Mutating an antibody Fv against an HxlR-type helix-turn-helix protein

We start with an antibody Fv, a heavy and a light variable domain, seated against helices of an HxlR-type helix-turn-helix domain-containing protein from Gammaproteobacteria. Every structure and outcome here is computed, and none has been measured.

The target sequence: MINVFEYRSDCPLAKTLEAIGDRWSLIIIRDLALGAKTYSELENNPEKITTNILANRLKKLTTFSIVEKTLYQERPKRYTYGLTHKGKCLIPVLLELVKWGEEHIDNECLYPAEENQSAQG

The starting design: VH: EVQLVESGGGLVQPGGSLRLSCAASGFDLEDYFIHWVRQAPGQGLEWVAYIWQLASYTSYADSVKGRFTISADTSKNTAYLQMNSLRAEDTAVYYCARQYDEYGNTPLRGWFDYWGQGTLVTVSS VL: DIQMTQSPSSLSASVGDRVTITCRASQSIGNFLAWYQQKPGKAPKLLIYSASSLLSGVPSRFSGSRSGTDFTLTISSLQPEDFATYYCQQANLLSLPLTFGQGTKVEIK

Predicted structure:
Amino acid sequence: MINVFEYRSDCPLAKTLEAIGDRWSLIIIRDLALGAKTYSELENNPEKITTNILANRLKKLTTFSIVEKTLYQERPKRYTYGLTHKGKCLIPVLLELVKWGEEHIDNECLYPAEENQSAQG
Amino acid sequence: EVQLVESGGGLVQPGGSLRLSCAASGFDLEDYFIHWVRQAPGQGLEWVAYIWQLASYTSYADSVKGRFTISADTSKNTAYLQMNSLRAEDTAVYYCARQYDEYGNTPLRGWFDYWGQGTLVTVSS
Amino acid sequence: DIQMTQSPSSLSASVGDRVTITCRASQSIGNFLAWYQQKPGKAPKLLIYSASSLLSGVPSRFSGSRSGTDFTLTISSLQPEDFATYYCQQANLLSLPLTFGQGTKVEIK
Repeated sequence: MINVFEYRSDCPLAKTLEAIGDRWSLIIIRDLALGAKTYSELENNPEKITTNILANRLKKLTTFSIVEKTLYQERPKRYTYGLTHKGKCLIPVLLELVKWGEEHIDNECLYPAEENQSAQG
Repeated sequence: EVQLVESGGGLVQPGGSLRLSCAASGFDLEDYFIHWVRQAPGQGLEWVAYIWQLASYTSYADSVKGRFTISADTSKNTAYLQMNSLRAEDTAVYYCARQYDEYGNTPLRGWFDYWGQGTLVTVSS
Repeated sequence: DIQMTQSPSSLSASVGDRVTITCRASQSIGNFLAWYQQKPGKAPKLLIYSASSLLSGVPSRFSGSRSGTDFTLTISSLQPEDFATYYCQQANLLSLPLTFGQGTKVEIK
């Protein structure tokens, strides 16, 4: 069998990052856990994911069995998306990342869009 | 039919301990977030803690961290709240509550469709 | 912490009245808001989740709406069994603690 995916090392952290080690994968998992189901719902997020990135990340997450998709319309083909059991097991990791960010980001740097990079509206 | 029944409340002195139980029936407790919410006499509702037994994950309000421990025994279909170092401000009716399960994998929506009857904890010297 | 500010704290109304209760979140919570009814000596009862979705078995005279961070519970024609205290709740587990408004007591006039 040819391994479609090539891991950089045997370290479980490194292997995990091949699946979720980008700016978007955990955001998609967050939105699914909050109830987003359709491609349009996942695309409509505060971080403003582009459609090319969303499609690519959903394919990767499906390949890693973190996300599952279900066909609900054939012409044109349309899907709903959900977390697998494996995907739900990442929710505690999300929650710990939120805790870390609440404790440390505002103390070290400011990344809220309205304070650092966005026009006041 | 879904039911939650709290027990273990009572009168205790400051610095004391109590263990509350939340016996669940009509559903598998392991599959749901179970929360504790308390209400001081004549006051509003305060979230205390949750357990998500499926993921072996717990979280606590700051006012109880380090003093309270939430746990579950899936073989008894029961959640527990171990309360240590109790203070007068912990006096409340304690409810356990089940997080509404939208069986479409929405674990981060924290609203409660079933509540127990509550058990009174009084912390007084 | 996300503060939930309800108004009014109490109101008096007659059977048949339209009752409106408001709840303001201190920051955006999307539609992650629930409304509960609580009668004396009883546990709270979920009425509305997702800001506007009516839980099955709740009478259709109850409705919820959202405008930005302002949320409204409306009882279109108050019934005798509706005299209770009502609470809103922010429900996003990414934004712990889960917080409740201080309550609105609806009393018979």

Numbering runs sequentially along each chain, without an antibody numbering scheme, and binder residues are labelled heavy or light. In CDR-H2, heavy Trp52, Leu54, Ala55 and Tyr57 lie along the target helix that carries His85 through Lys99. In CDR-H3, heavy Pro107, Leu108 and Arg109 meet the end of another helix, at target Ala33 and Leu34. Light Phe32 and Leu94 also lean on Leu34. Each step mutates the current lead and is judged against it.

Step 1. We begin with heavy Leu108→Thr/light Phe32→Gly. The leucine touches target Ala33, Leu34, Ile91 and Leu95 and makes a backbone hydrogen bond with Ala33, while the phenylalanine, in CDR-L1, covers Leu34. The predicted call is sharply reduced binding, so we keep the starting design. The model cannot place this variant with confidence. Both mutations strip nonpolar surface from around Leu34, a plausible cause, but we cannot divide the blame.

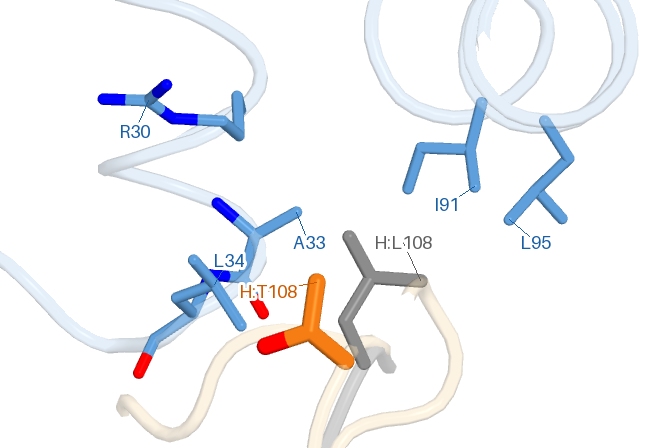
Heavy Leu108→Thr, laid onto the earlier pose near target Arg30, Ala33, Leu34, Ile91 and Leu95, with the old side chain gray, the new one orange and target residues blue. Each close-up shows one of several predicted models, with close polar atoms joined by dashes; the description keeps to bonds found in a majority of the models.

Step 2. Next is heavy Leu54→Phe/Tyr103→Asp. The leucine rests on target His85, and the tyrosine, in CDR-H3, has no lasting contact. The verdict is improved predicted binding, and this becomes the current lead. Heavy Phe54 extends from His85 to target Lys88 and Cys89, and heavy Asp103 forms a salt bridge with target Lys37. Meanwhile heavy Pro107 leaves target Ile91, and heavy Arg109 loses its hydrogen bond to the Leu34 backbone. The broader ring, the charge pair or both could account for the gain.

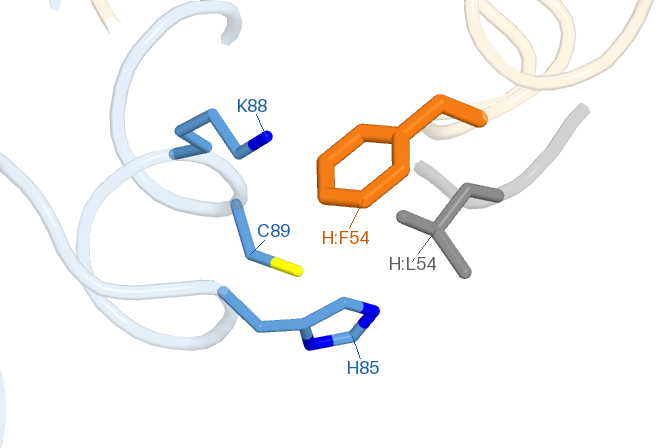
Heavy Leu54→Phe with target His85, Lys88 and Cys89.

Step 3. Heavy Ala55→Met lengthens a small side chain that sits against target Pro92. Modelled in the complex, the variant seems to bind about as well, and we retain the alanine. Methionine adds target Lys88 and Cys89, but heavy Phe54 gives up those same residues. Despite some new CDR-H3 contacts, this looks mostly like neighbours trading one patch of surface.

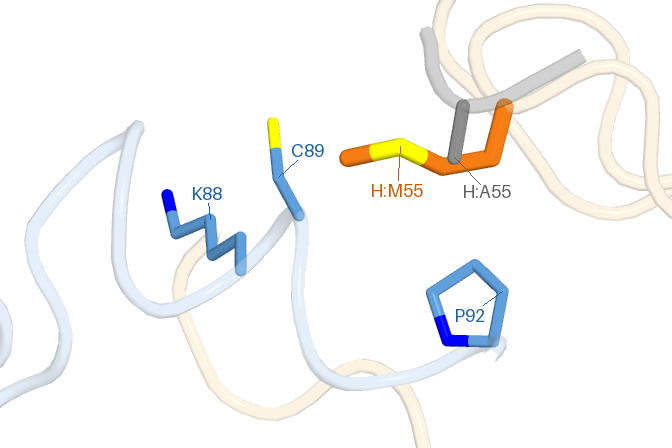
Heavy Ala55→Met with target Lys88, Cys89 and Pro92.

Step 4. Now we look at heavy Leu108→Tyr. In the current lead, the leucine nestles among target Ala33, Leu34 and Ile91. The prediction is far weaker binding, and the mutation is dropped. No reliable pose emerges, so we have no new contacts to read. A long, rigid ring tipped with a hydroxyl may simply not fit where leucine does.

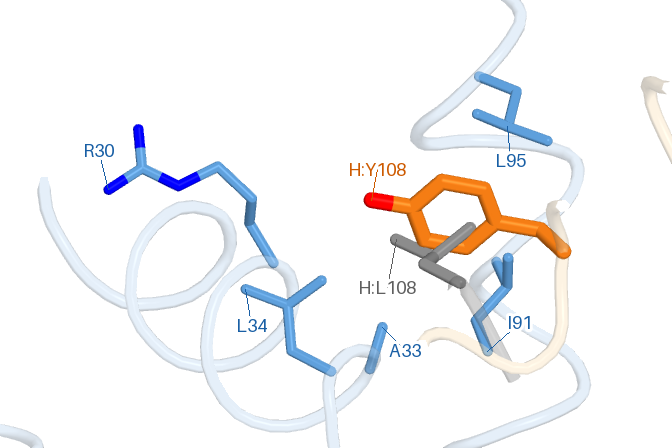
Heavy Leu108→Tyr near target Arg30, Ala33, Leu34, Ile91 and Leu95.

Step 5. Heavy Leu108→Asp puts a charge in that same spot, beside target Ala33, Leu34 and Ile91. The computed verdict is greatly reduced binding, and leucine stays. Again the pose is uncertain. Aspartate branches much as leucine does, but burying a carboxylate among nonpolar groups is costly. Together with the tyrosine result, this suggests that the site selects for both size and hydrophobicity.

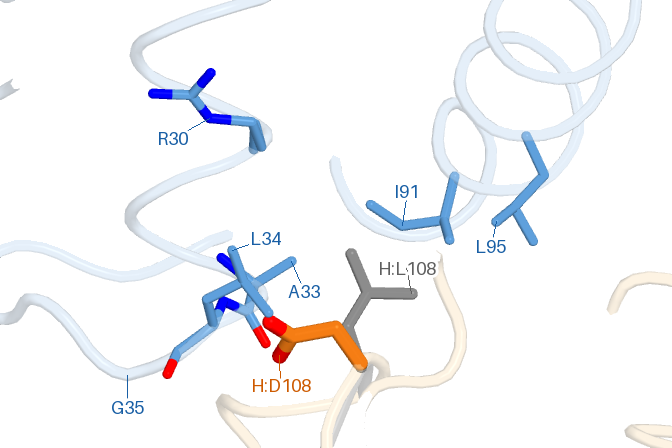
Heavy Leu108→Asp, laid onto the earlier pose near target Ala33, Leu34, Ile91 and Leu95.

Step 6. Heavy Tyr57→Phe removes a hydroxyl. The tyrosine lies over target Pro92, Leu95 and Glu96, and hydrogen-bonds to Glu96 and Lys99. In the model, this variant is a weaker binder, so we set it aside. Phenylalanine touches all of those residues but cannot make the hydrogen bonds. Since the ring stays in contact, the missing polar tip is the likely reason.

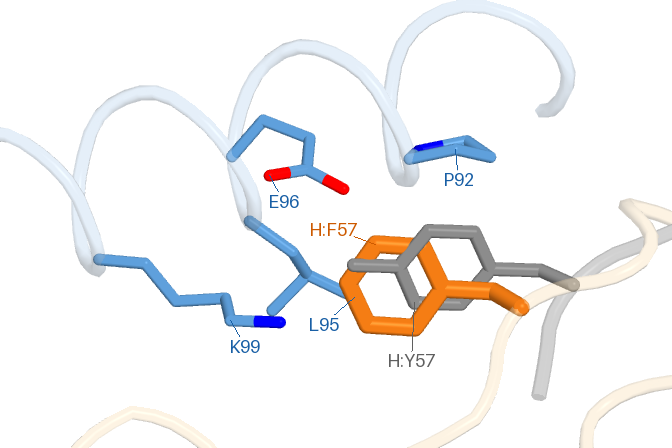
Heavy Tyr57→Phe with target Pro92, Leu95, Glu96 and Lys99.

Step 7. Take heavy Thr106→Arg/Leu108→Ile. The threonine touches target Gly35, and the leucine has its contacts with Ala33, Leu34 and Ile91. The predicted call is reduced binding, and neither mutation is kept. Arginine reaches Leu34 as well as Gly35, while light Leu94 loses Leu34. Isoleucine still touches Ala33 and Leu34, but Ile91 and the backbone bond to Ala33 are gone. Branching closer to the backbone may spoil the fit, though the arginine could also be responsible.

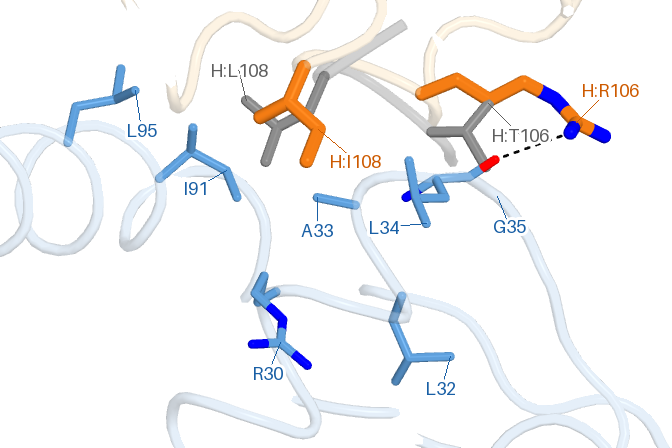
Heavy Thr106→Arg/Leu108→Ile with target Ala33, Leu34, Gly35 and Ile91.

Step 8. Heavy Tyr57→Trp places a larger ring where tyrosine covers target Pro92 and Leu95 and bonds to Glu96 and Lys99. The verdict from the model is weaker binding, and the lead stands. Tryptophan lies on Pro92, Leu95 and Glu96 without the hydrogen bonds. Its ring NH apparently cannot stand in for a hydroxyl, which can both donate and accept.

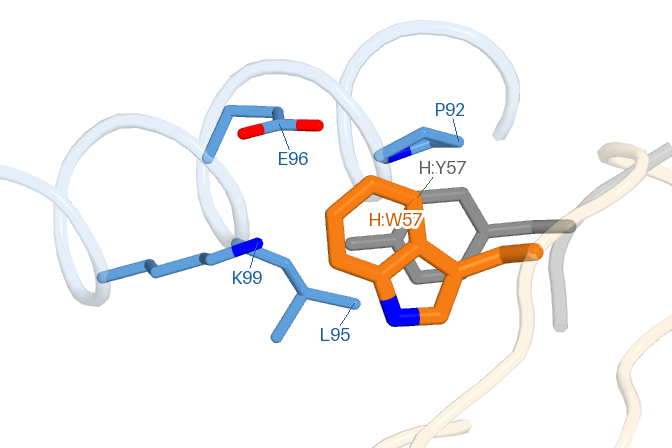
Heavy Tyr57→Trp with target Pro92, Leu95, Glu96 and Lys99.

Step 9. Here we have heavy Tyr57→Phe/light Gly30→Arg. The tyrosine has its ring contacts and its bonds to target Glu96 and Lys99, while the glycine, in CDR-L1, has no steady partner. As modelled, the pair binds less well and is not carried forward. Light Arg30 finds a hydrogen bond to the backbone of target Asn44, but heavy Phe57 lacks the tyrosine's bonds and also leaves Pro92. The new bond seemingly cannot offset the loss we saw with phenylalanine alone.

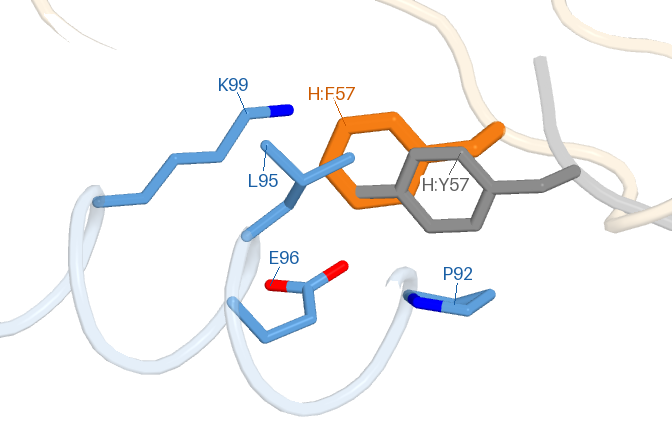
Heavy Tyr57→Phe from this pair, with target Pro92, Leu95, Glu96 and Lys99.

Step 10. We turn to heavy Trp111→Glu/light Phe32→Val. The tryptophan, in CDR-H3, makes no consistent target contact, and the phenylalanine rests on target Leu34. The prediction is enhanced binding, giving us a new lead. Heavy Glu111 has no steady contact either, and light Val32 only grazes Leu34. Heavy Arg109 regains its bond to the Leu34 backbone, while heavy Thr106 leaves target Gly35 and light Leu94 leaves Leu34. These contacts do not readily explain the gain. Perhaps removing bulk lets CDR-H3 settle differently.

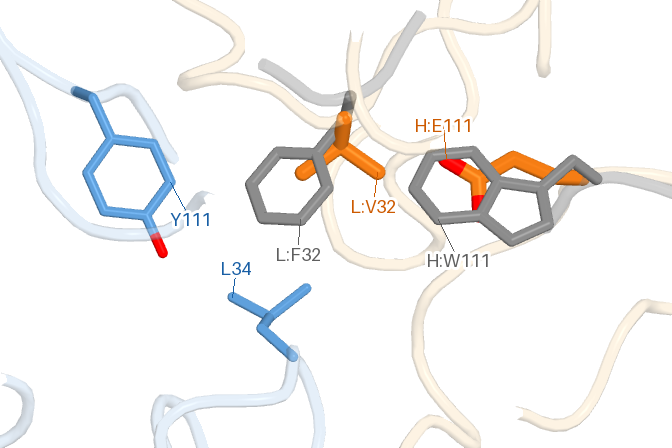
Heavy Trp111→Glu/light Phe32→Val with target Leu34 and Tyr111.

Step 11. Next comes heavy Arg109→Trp/light Gly30→Glu. The arginine lies against target Leu34 and bonds to its backbone, and the glycine just brushes target Tyr111. The verdict is much weaker predicted binding, so both are discarded. Tryptophan preserves the Leu34 contact and bond, and glutamate only skims target Pro46. But the pose shifts, and heavy Leu108 loses target Ile91 and Leu95. That displacement may be the cost, and either mutation could cause it.

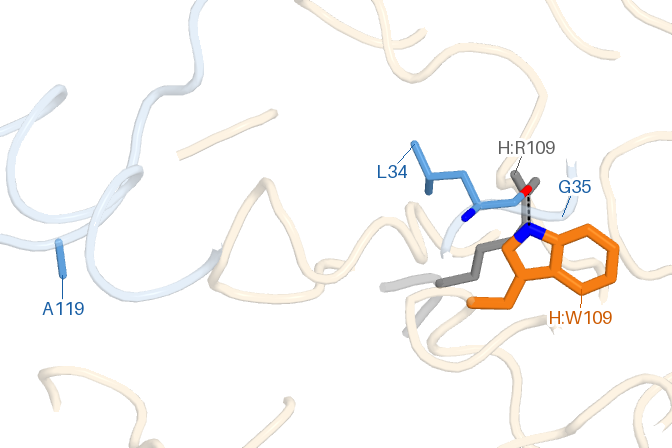
Heavy Arg109→Trp with target Leu34, Gly35 and Ala119.

Step 12. Heavy Pro107→Leu replaces a proline that touches target Ala33. In the modelled complex it appears to bind more strongly, and it becomes the current lead. Leucine reaches target Lys88 and forms a backbone hydrogen bond with Ala33, plausibly because it has the amide NH that proline lacks. The pose shifts too. Heavy Glu102 pairs with target Lys37, and heavy Asn105 bonds to the backbone of target Leu32 and Gly35. These gains seem to outweigh losing the heavy Gly104 bond to Lys88 and the heavy Leu108 contact with Ile91.

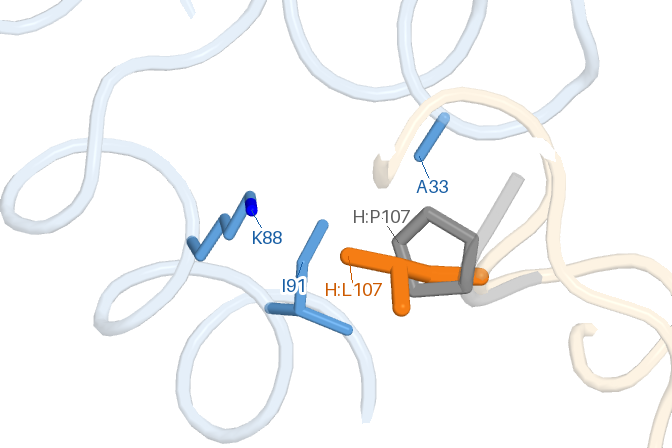
Heavy Pro107→Leu with target Ala33, Lys88 and Ile91.

Step 13. Heavy Tyr57→Glu swaps in an acid for the ring that covers target Pro92 and Leu95 and bonds to Glu96 and Lys99. The predicted call is a large drop in binding, and tyrosine stays. Glutamate makes a salt bridge with Lys99, but also brings its negative charge close to Glu96. Heavy Trp52 and Phe54 both lose target Lys88. Repulsion and the missing ring probably cost more than the bridge returns.

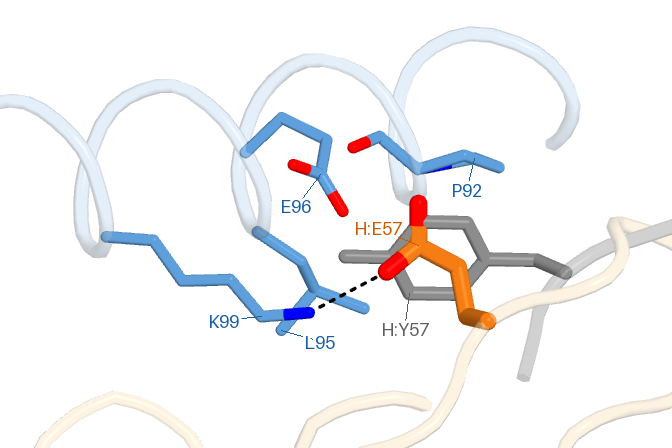
Heavy Tyr57→Glu with target Pro92, Leu95, Glu96 and Lys99.

Step 14. Heavy Tyr50→Ile changes a CDR-H2 residue that only brushes target Leu95. The computed verdict is essentially unchanged binding, and the lead stands. Isoleucine has no steady contact, which fits a peripheral position. Heavy Tyr57 loses touch with target Glu96 but keeps its bond to Lys99, hinting that the Glu96 bond alone is not essential.

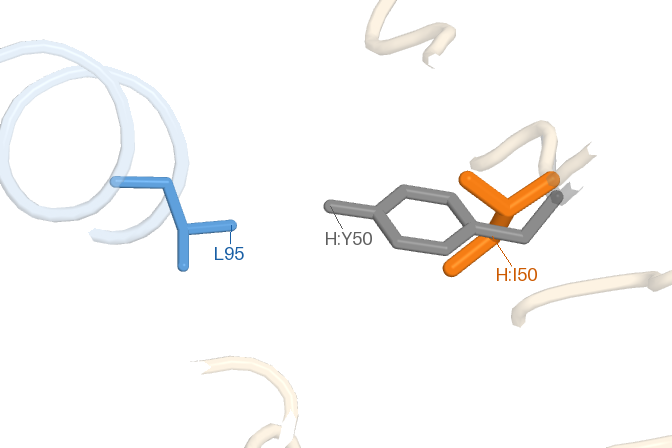
Heavy Tyr50→Ile with target Leu95.

The best design overall is the lead from step 12, carrying heavy Leu54→Phe/Tyr103→Asp/Pro107→Leu/Trp111→Glu and light Phe32→Val. It has a confidently modelled interface and is predicted to bind far better than the start.

The final design: VH: EVQLVESGGGLVQPGGSLRLSCAASGFDLEDYFIHWVRQAPGQGLEWVAYIWQFASYTSYADSVKGRFTISADTSKNTAYLQMNSLRAEDTAVYYCARQYDEDGNTLLRGEFDYWGQGTLVTVSS VL: DIQMTQSPSSLSASVGDRVTITCRASQSIGNVLAWYQQKPGKAPKLLIYSASSLLSGVPSRFSGSRSGTDFTLTISSLQPEDFATYYCQQANLLSLPLTFGQGTKVEIK

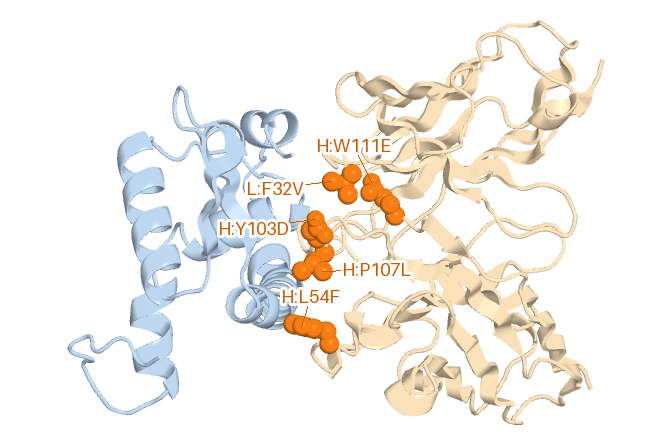
The whole final complex, with the target pale blue, the binder pale orange and side chains that differ from the start as orange spheres.

So what does this target want? Around target Ala33, Leu34 and Leu95, the predictions favor leucine at heavy 108, with Arg109 beside it and light Leu94 on target Arg30. They favor leucine over proline at heavy 107, where the main chain can bond to Ala33. Heavy Asn105 engages the nearby target backbone, and an acidic residue meets target Lys37, in the final model heavy Glu102 rather than Asp103.

Along the other helix, the predictions favor aromatic cover from heavy Trp52 and Phe54, although Phe54 was only tested with a partner mutation. Alanine suffices at heavy 55. Heavy 57 calls for tyrosine, with a ring for target Pro92 and Leu95 and a hydroxyl for Glu96 and Lys99. The models argue against a bulky ring or an acid at heavy 108, and against losing the hydroxyl or introducing an acid at heavy 57.